A nanobody against a DUF4783 domain-containing protein

The surface this nanobody covers is a face of β-strands on a DUF4783 domain-containing protein from Chitinophagaceae, where aromatic rings lie among polar and charged side chains. All the structures and outcomes that follow are a structural model's predictions, plausible but untested by experiment.

Target: MKIRHIILPLALIFTLASFRYTYTIDEVVSAIKVGDASRMSKYFDNMVDITLKDRSYSYSRSQAEMILRDFFSNSGVKNFKVVHRGNSNESEYCVGSLATGSGEYRTTIFMRVRGDKKFLQELRFETSGN

Starting nanobody: QVQLQESGGGLVMTGGSLRLSCAVSGRTSSIEAVAWFRQAPGKEREFVSGMILKYDVTYSADSVKDRFTISRDKTKNTVYLQMNSLKPEDTAVYYCAAVEDVSLLGEPKKDDYGYWGQGTQVTVSS

Predicted structure:
Amino acid sequence: MKIRHIILPLALIFTLASFRYTYTIDEVVSAIKVGDASRMSKYFDNMVDITLKDRSYSYSRSQAEMILRDFFSNSGVKNFKVVHRGNSNESEYCVGSLATGSGEYRTTIFMRVRGDKKFLQELRFETSGN
Amino acid sequence: QVQLQESGGGLVMTGGSLRLSCAVSGRTSSIEAVAWFRQAPGKEREFVSGMILKYDVTYSADSVKDRFTISRDKTKNTVYLQMNSLKPEDTAVYYCAAVEDVSLLGEPKKDDYGYWGQGTQVTVSS
Repeated sequence: MKIRHIILPLALIFTLASFRYTYTIDEVVSAIKVGDASRMSKYFDNMVDITLKDRSYSYSRSQAEMILRDFFSNSGVKNFKVVHRGNSNESEYCVGSLATGSGEYRTTIFMRVRGDKKFLQELRFETSGN
Repeated sequence: QVQLQESGGGLVMTGGSLRLSCAVSGRTSSIEAVAWFRQAPGKEREFVSGMILKYDVTYSADSVKDRFTISRDKTKNTVYLQMNSLKPEDTAVYYCAAVEDVSLLGEPKKDDYGYWGQGTQVTVSS
């Protein structure tokens, strides 16, 4: 019986997985960096609240993907830099800076737990004014 | 327009616990986040722990994240800081602060917060 040798490798894998705990918001951040609305849409809740500059609406998944695709394309996404982030057992958030050809947007991302998955519920893209 | 009132400070032995309260009153619907800061003698005011109210998302400074827990009671408009395993280094005046727009937070700095309480003293004796 070689259970002890199997346990040692499994414990190492489990430990590495614990050190590499990945919040779902990291996947959304990765997609924003390249302006990939389709990848972001995998994480949408049934309805997503989107603020673009000074207007806020609640969109279905497909509407939200279309709105973001048009926004990313028209603005010309260059990069996204995380400025601050936080989490709880039931939520994640991130504040970052979206650099585009049309300017910089202070970007806020909120995700909530539904069941055993985290879903994107709110996005804000606001001009970096003072 | 928004008022913050801290309470619950005092003298406690090393290893002990305290629970601070921050009562938030006035135009509370405009507040997006509440945080605790502290200032020890001869030091700058530093961020301790904060909460984004809409989603109950919390974050804490690394030095306290395994000992301090921020929470709130929505019905009383009160934010709490539970401080466990207290050390002499935790001795400080503790301040409650609030901000109206969470998108303004870069790293949590005192300048991001527009509303402040008067502070409550916490003293941890050996």

Residues are numbered sequentially along each chain, not by an antibody scheme. At the start, the binder's CDR2 loop lies over the target's Tyr93 and Phe110, while CDR1 reaches the target's Arg124 and CDR3 its Arg106.

What happens with E32Q/Y59D, which removes a charge from CDR1 and adds one to CDR2? The design ranks worse. Binder Glu32 normally forms a salt bridge with target Arg124, and binder Tyr59 rests against target His84 and Tyr93. Glutamine lacks the charge and aspartate the ring, so either loss could matter, but the model cannot place this variant reliably.

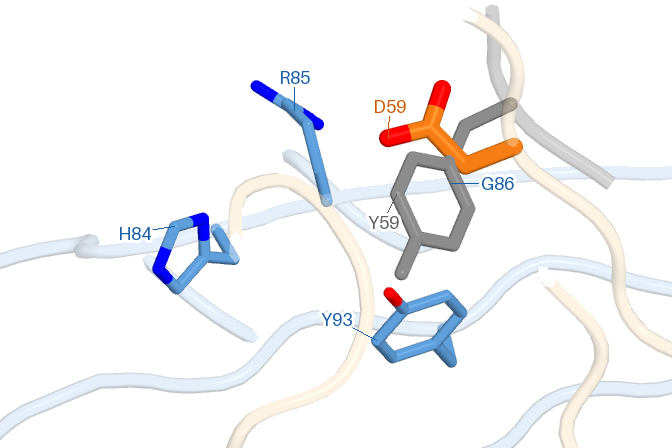
Y59D is shown with the old side chain in gray, the new one in orange, and target residues, including His84 and Tyr93, in blue. These views use one predicted model apiece and draw its polar contacts as dashes; the text follows the consensus of the predictions, so the two can differ.

How does Y55K/S103N/P108S fare? Predicted binding is reduced, and the starting design stays. Binder Tyr55 lies against target Phe110 and Arg112 and hydrogen-bonds to Glu122; lysine would replace its ring with a positive charge near that arginine. In CDR3, Ser103 touches target Arg106, while Pro108 has no lasting contact. Without a dependable new pose, the blame cannot be divided.

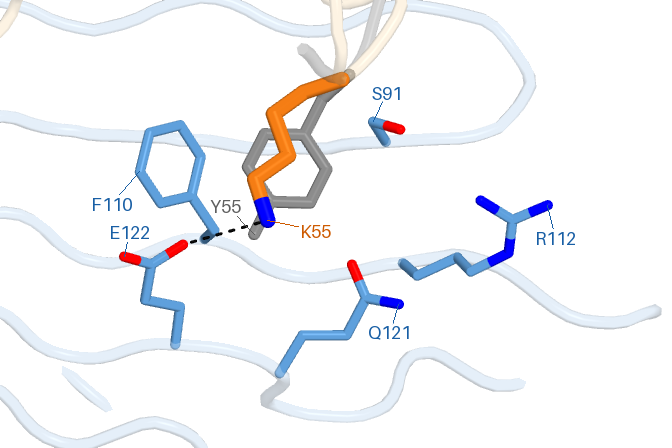
Y55K appears beside target Phe110, Arg112 and Glu122.

What if three side chains shrink together, as in I52V/V57A/S103A? The modelled interface improves greatly, making this the best design so far. In CDR2, Val52 keeps target Tyr93 but lets go of Phe110, and Ala57 keeps target Asn87 and Tyr93 but leaves Gly86 and Ser91. Binder Ala103 retains the backbone hydrogen bond to target Arg106. Smaller side chains may let the loops settle more comfortably, though no single substitution can take the credit.

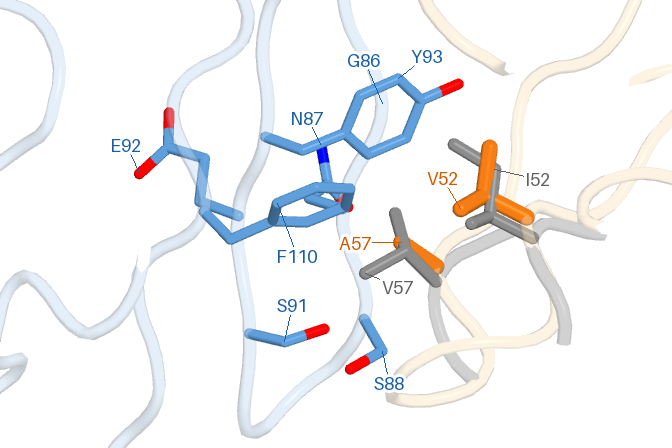
V57A and I52V are shown near target Asn87, Tyr93 and Phe110.

Does E100P, in CDR3, make a difference? The predicted effect is positive, and the proline is kept. Neither residue touches the target consistently, and binder Ala103 even loses its hydrogen bond to target Arg106, so the contacts do not explain the gain. Proline may stiffen the loop, or shedding a charge may help.

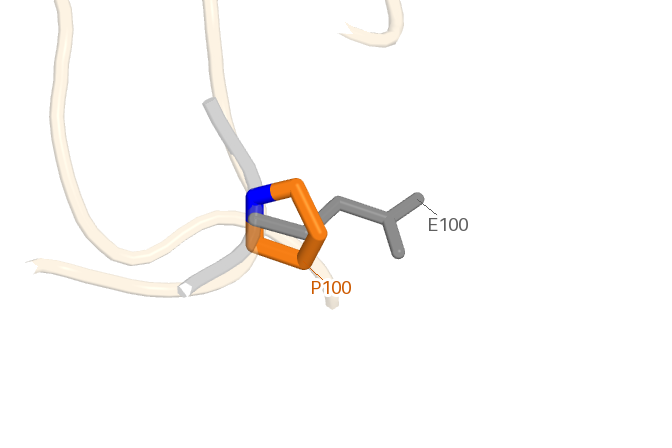
E100P is shown with no target residue near enough to draw.

Suppose one loop loses a ring and another gains one: what does Y59V/L105F do? It ranks far worse. Binder Val59 still touches target His84, and in CDR3 Phe105 presses on target Tyr93, which leucine only grazes. Binder Glu107 gains a salt bridge to target Arg106, but binder Val102 loses its contact with Tyr93. The new ring may disturb how CDR3 sits, although the effect of Y59V cannot be separated out.

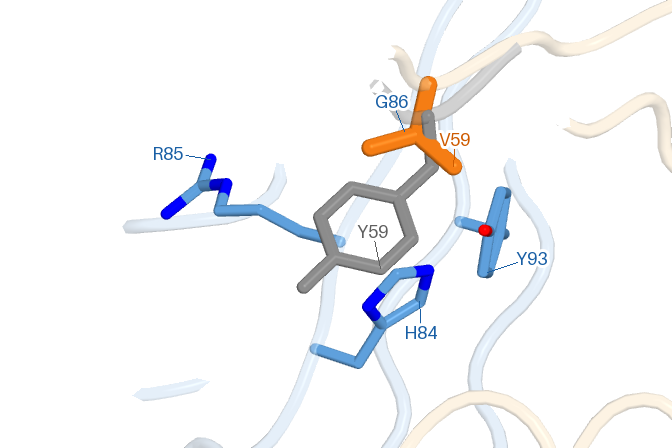
Y59V is drawn near target His84 and Tyr93.

What about Y55N by itself? This design is much less likely to bind, by the model, and has no trustworthy pose. Binder Tyr55 spans target Ser91, Phe110 and Arg112, with hydrogen bonds to Ser91 and Glu122. Asparagine can form hydrogen bonds too, but probably lacks the reach and broad surface this site needs.

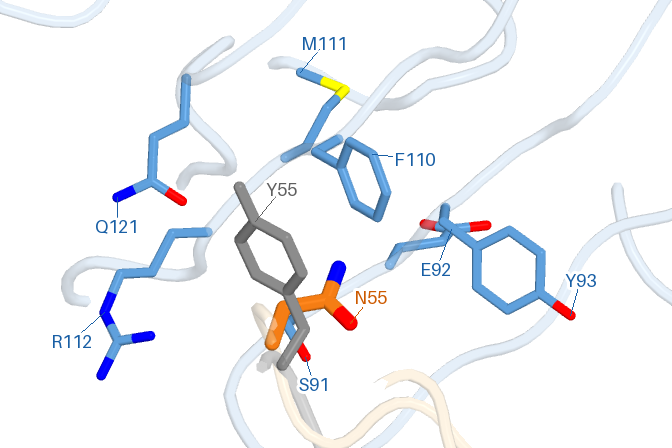
Y55N sits among target Ser91, Phe110 and Arg112.

How does CDR3 respond to L105W? The modelled interface deteriorates sharply. Tryptophan lies against target His84 and Tyr93, which leucine only brushes, and binder Val52 gains contact with target Phe110. These added contacts do not account for the loss; perhaps the bulky ring strains the loop.

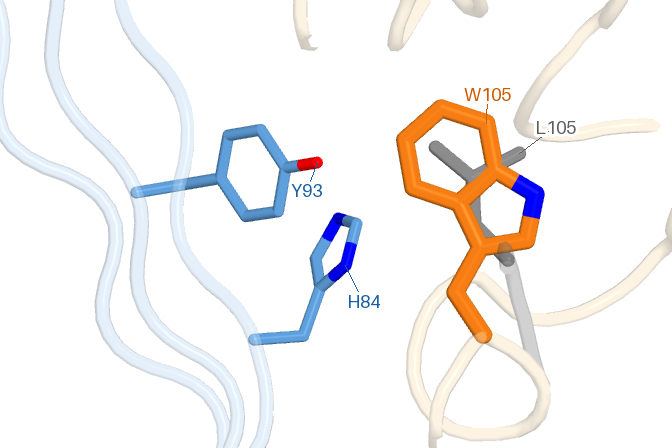
L105W is shown with target His84 and Tyr93.

Where does Y55L/D56P/L105A lead? Predicted binding falls steeply, and the binder's placement becomes uncertain. Binder Asp56 and Leu105 make only glancing contacts beforehand, so the loss of Tyr55 is the natural suspect, as Y55N suggests. Proline could also distort the CDR2 backbone.

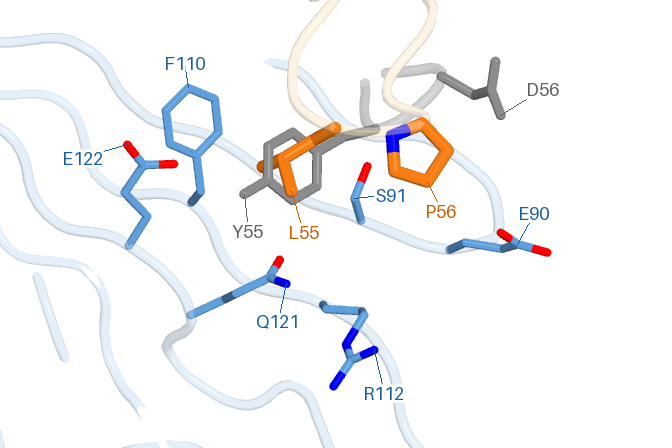
Y55L and D56P appear near target Ser91, Phe110 and Arg112.

What would you expect from T58V/V102Y? It ranks better and becomes the best design so far. Binder Val58 keeps threonine's backbone-to-backbone hydrogen bond with target Asn87. Binder Tyr102 keeps valine's contacts with target Tyr93 and Phe110, extends to Thr108 and Arg124, and hydrogen-bonds to Glu122. Meanwhile, binder Tyr55 switches its hydrogen bond from Glu122 to target Arg112, and binder Lys54 and Leu104 pick up target Phe110 and Arg106, respectively. A ring with a polar tip seems well suited to this aromatic patch edged with charges, though Val58 may contribute too.

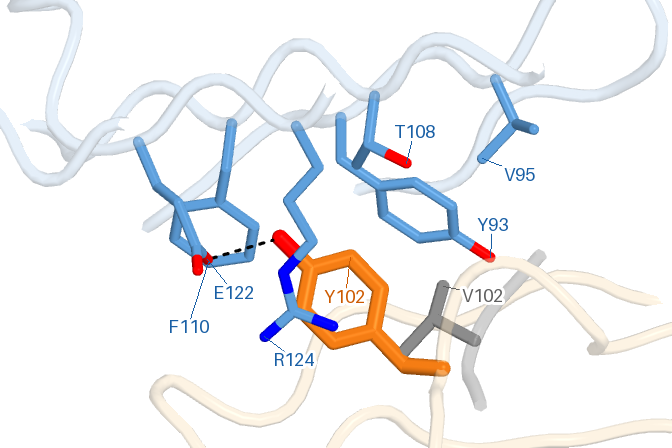
V102Y is shown among target Tyr93, Thr108, Phe110, Glu122 and Arg124.

How does V52I/Y55L/D101E compare? The predicted effect is strongly negative, with no clear binding arrangement. Binder Val52 touches target Tyr93, and binder Asp101 pairs with target Arg124 while lying near the like-charged Glu126; enlarging either could upset the fit. Leucine at binder position 55 also cannot supply tyrosine's ring or its hydrogen bond to target Arg112, a likely part of the cost.

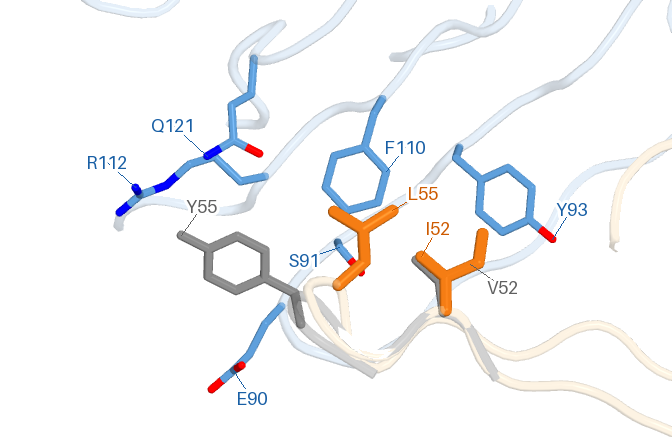
Y55L and V52I are overlaid on the earlier design's pose, near target Tyr93, Phe110 and Arg112.

What follows from D56R/Y59D/L104Y? The design ranks worse, and the binder shifts. Its Arg56 skims target Arg112, its residue 59 moves from target His84 to Ser88, and its residue 104 leaves target Arg106 for His84 and Val95. Binder Lys54 and Tyr55 find a new partner in target Asp49, but Lys54 loses target Phe110 and Tyr55 loses its backbone hydrogen bonds to target Ser88 and Ser91. The new contacts apparently do not make up for the old.

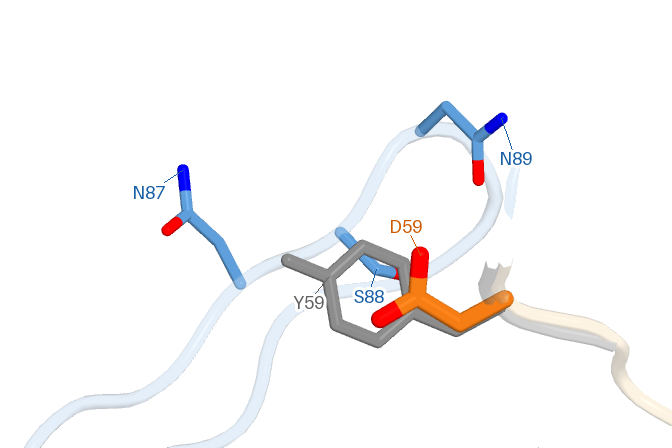
Y59D is shown near target Asn87, Ser88 and Asn89, with the old binder overlaid on the new pose.

What does V52G do in CDR2? Predicted binding is greatly reduced, and the model settles on no convincing complex. Glycine removes the side chain that rests on target Tyr93 and makes the backbone more flexible. Either change could unseat the loop.

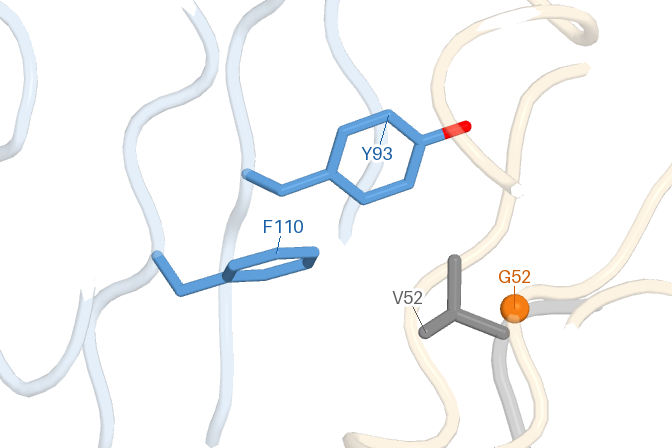
V52G is drawn beside target Tyr93 and Phe110.

And if three CDR3 neighbours change at once, in Y102L/A103P/L104V? The design ranks far worse and cannot be positioned with confidence. The original residues cover a stretch of the target that includes Tyr93, Val95, Arg106 and Phe110. Leucine gives up the hydroxyl that reaches target Glu122, proline restricts the backbone, and valine shortens the reach toward Arg106; any of these might be responsible.

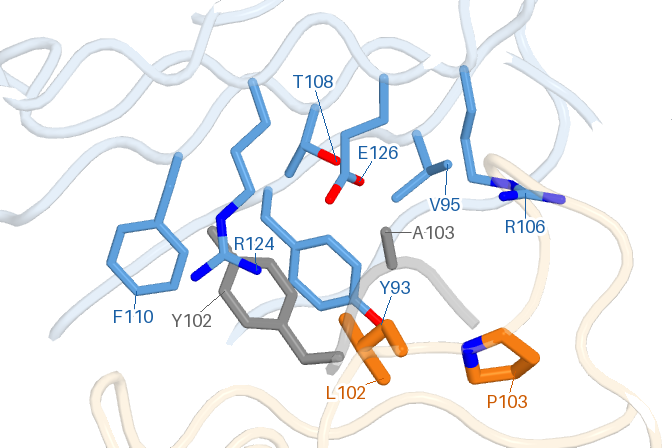
Y102L and A103P are overlaid on the earlier design's pose, near target Tyr93, Val95, Arg106 and Phe110.

What is the effect of Y59T alone? Predicted binding is essentially unchanged, and the best design so far keeps Tyr59. Threonine still touches target His84 and adds a hydrogen bond to the backbone of Arg85. The ring therefore seems dispensable here, at least when another contact can compensate.

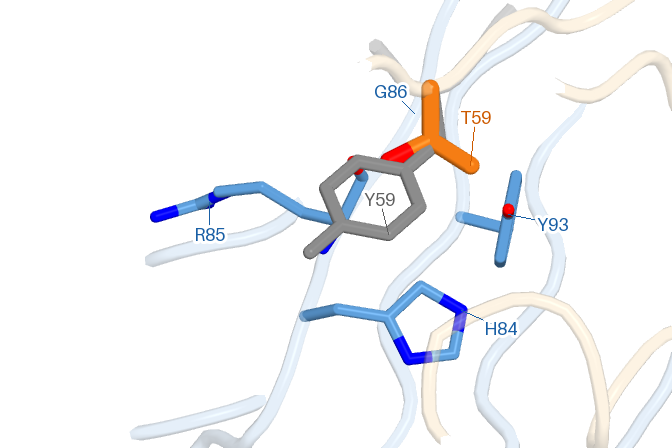
Y59T appears next to target His84 and Arg85.

How does CDR2 take K54F/V58N? By the model, binding becomes far less likely, and no reliable pose emerges. Binder Lys54 both lies against target Phe110 and forms a salt bridge with Glu122, and phenylalanine could do only the first. Binder residue 58 bonds to target Asn87 through its backbone, which asparagine could in principle preserve. The lost charge is thus the likelier cause, though it is not tested alone.

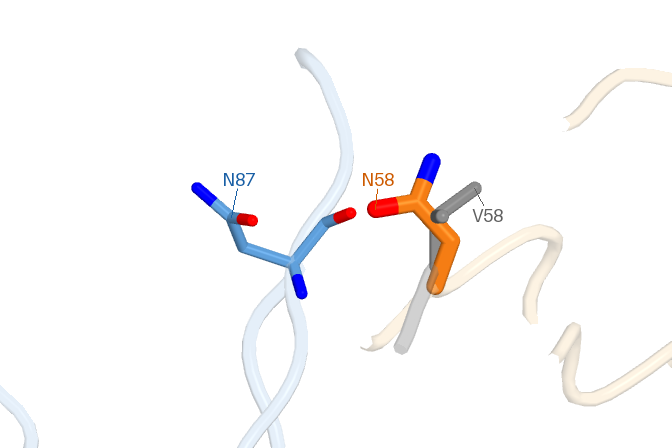
V58N is shown beside target Asn87.

What comes of V52I/D56G/Y102V? The modelled interface deteriorates markedly. Binder Ile52 still meets target Tyr93, and binder Gly56 makes only faint contacts, as aspartate does. Binder Val102 keeps target Tyr93 and Phe110 but loses Thr108, Arg124 and the hydrogen bond to Glu122. The contacts that binder Lys54, Tyr55 and Leu104 gain with T58V/V102Y vanish too, suggesting that Tyr102 helps position its neighbours, although three substitutions act together here.

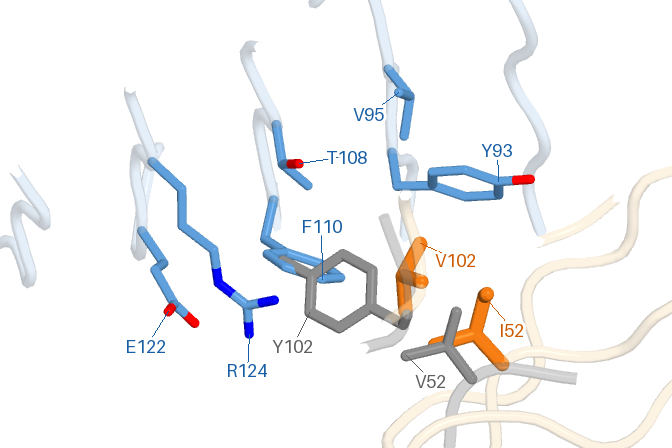
Y102V and V52I are drawn near target Tyr93, Phe110, Glu122 and Arg124.

The best design overall carries I52V/V57A/T58V/E100P/V102Y/S103A. It ranks far better than the start, and its interface is predicted with confidence.

Final nanobody: QVQLQESGGGLVMTGGSLRLSCAVSGRTSSIEAVAWFRQAPGKEREFVSGMVLKYDAVYSADSVKDRFTISRDKTKNTVYLQMNSLKPEDTAVYYCAAVPDYALLGEPKKDDYGYWGQGTQVTVSS

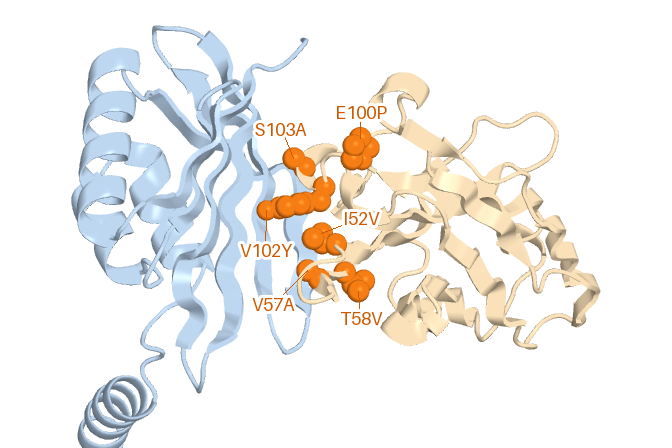
The whole final complex shows the target in pale blue and the binder in pale orange, with side chains that differ from the start as orange spheres.

So what does this target want from a binder? The predictions favor tyrosines at binder positions 55 and 102, whose rings together cover target Tyr93 and Phe110 while they hydrogen-bond to Arg112 and Glu122. Around them, the favored binder pairs Lys54 with target Glu122, pairs Glu32 and Asp101 with target Arg124, and holds target Asn87 through the backbone of residue 58. Small side chains at binder positions 52, 57 and 103 do well as a group, proline is preferred to glutamate at 100, and position 59 accepts tyrosine or threonine. The predictions disfavor glycine at 52, large aromatic residues at 105, and every tested design that gives up Lys54, Tyr55 or Tyr102.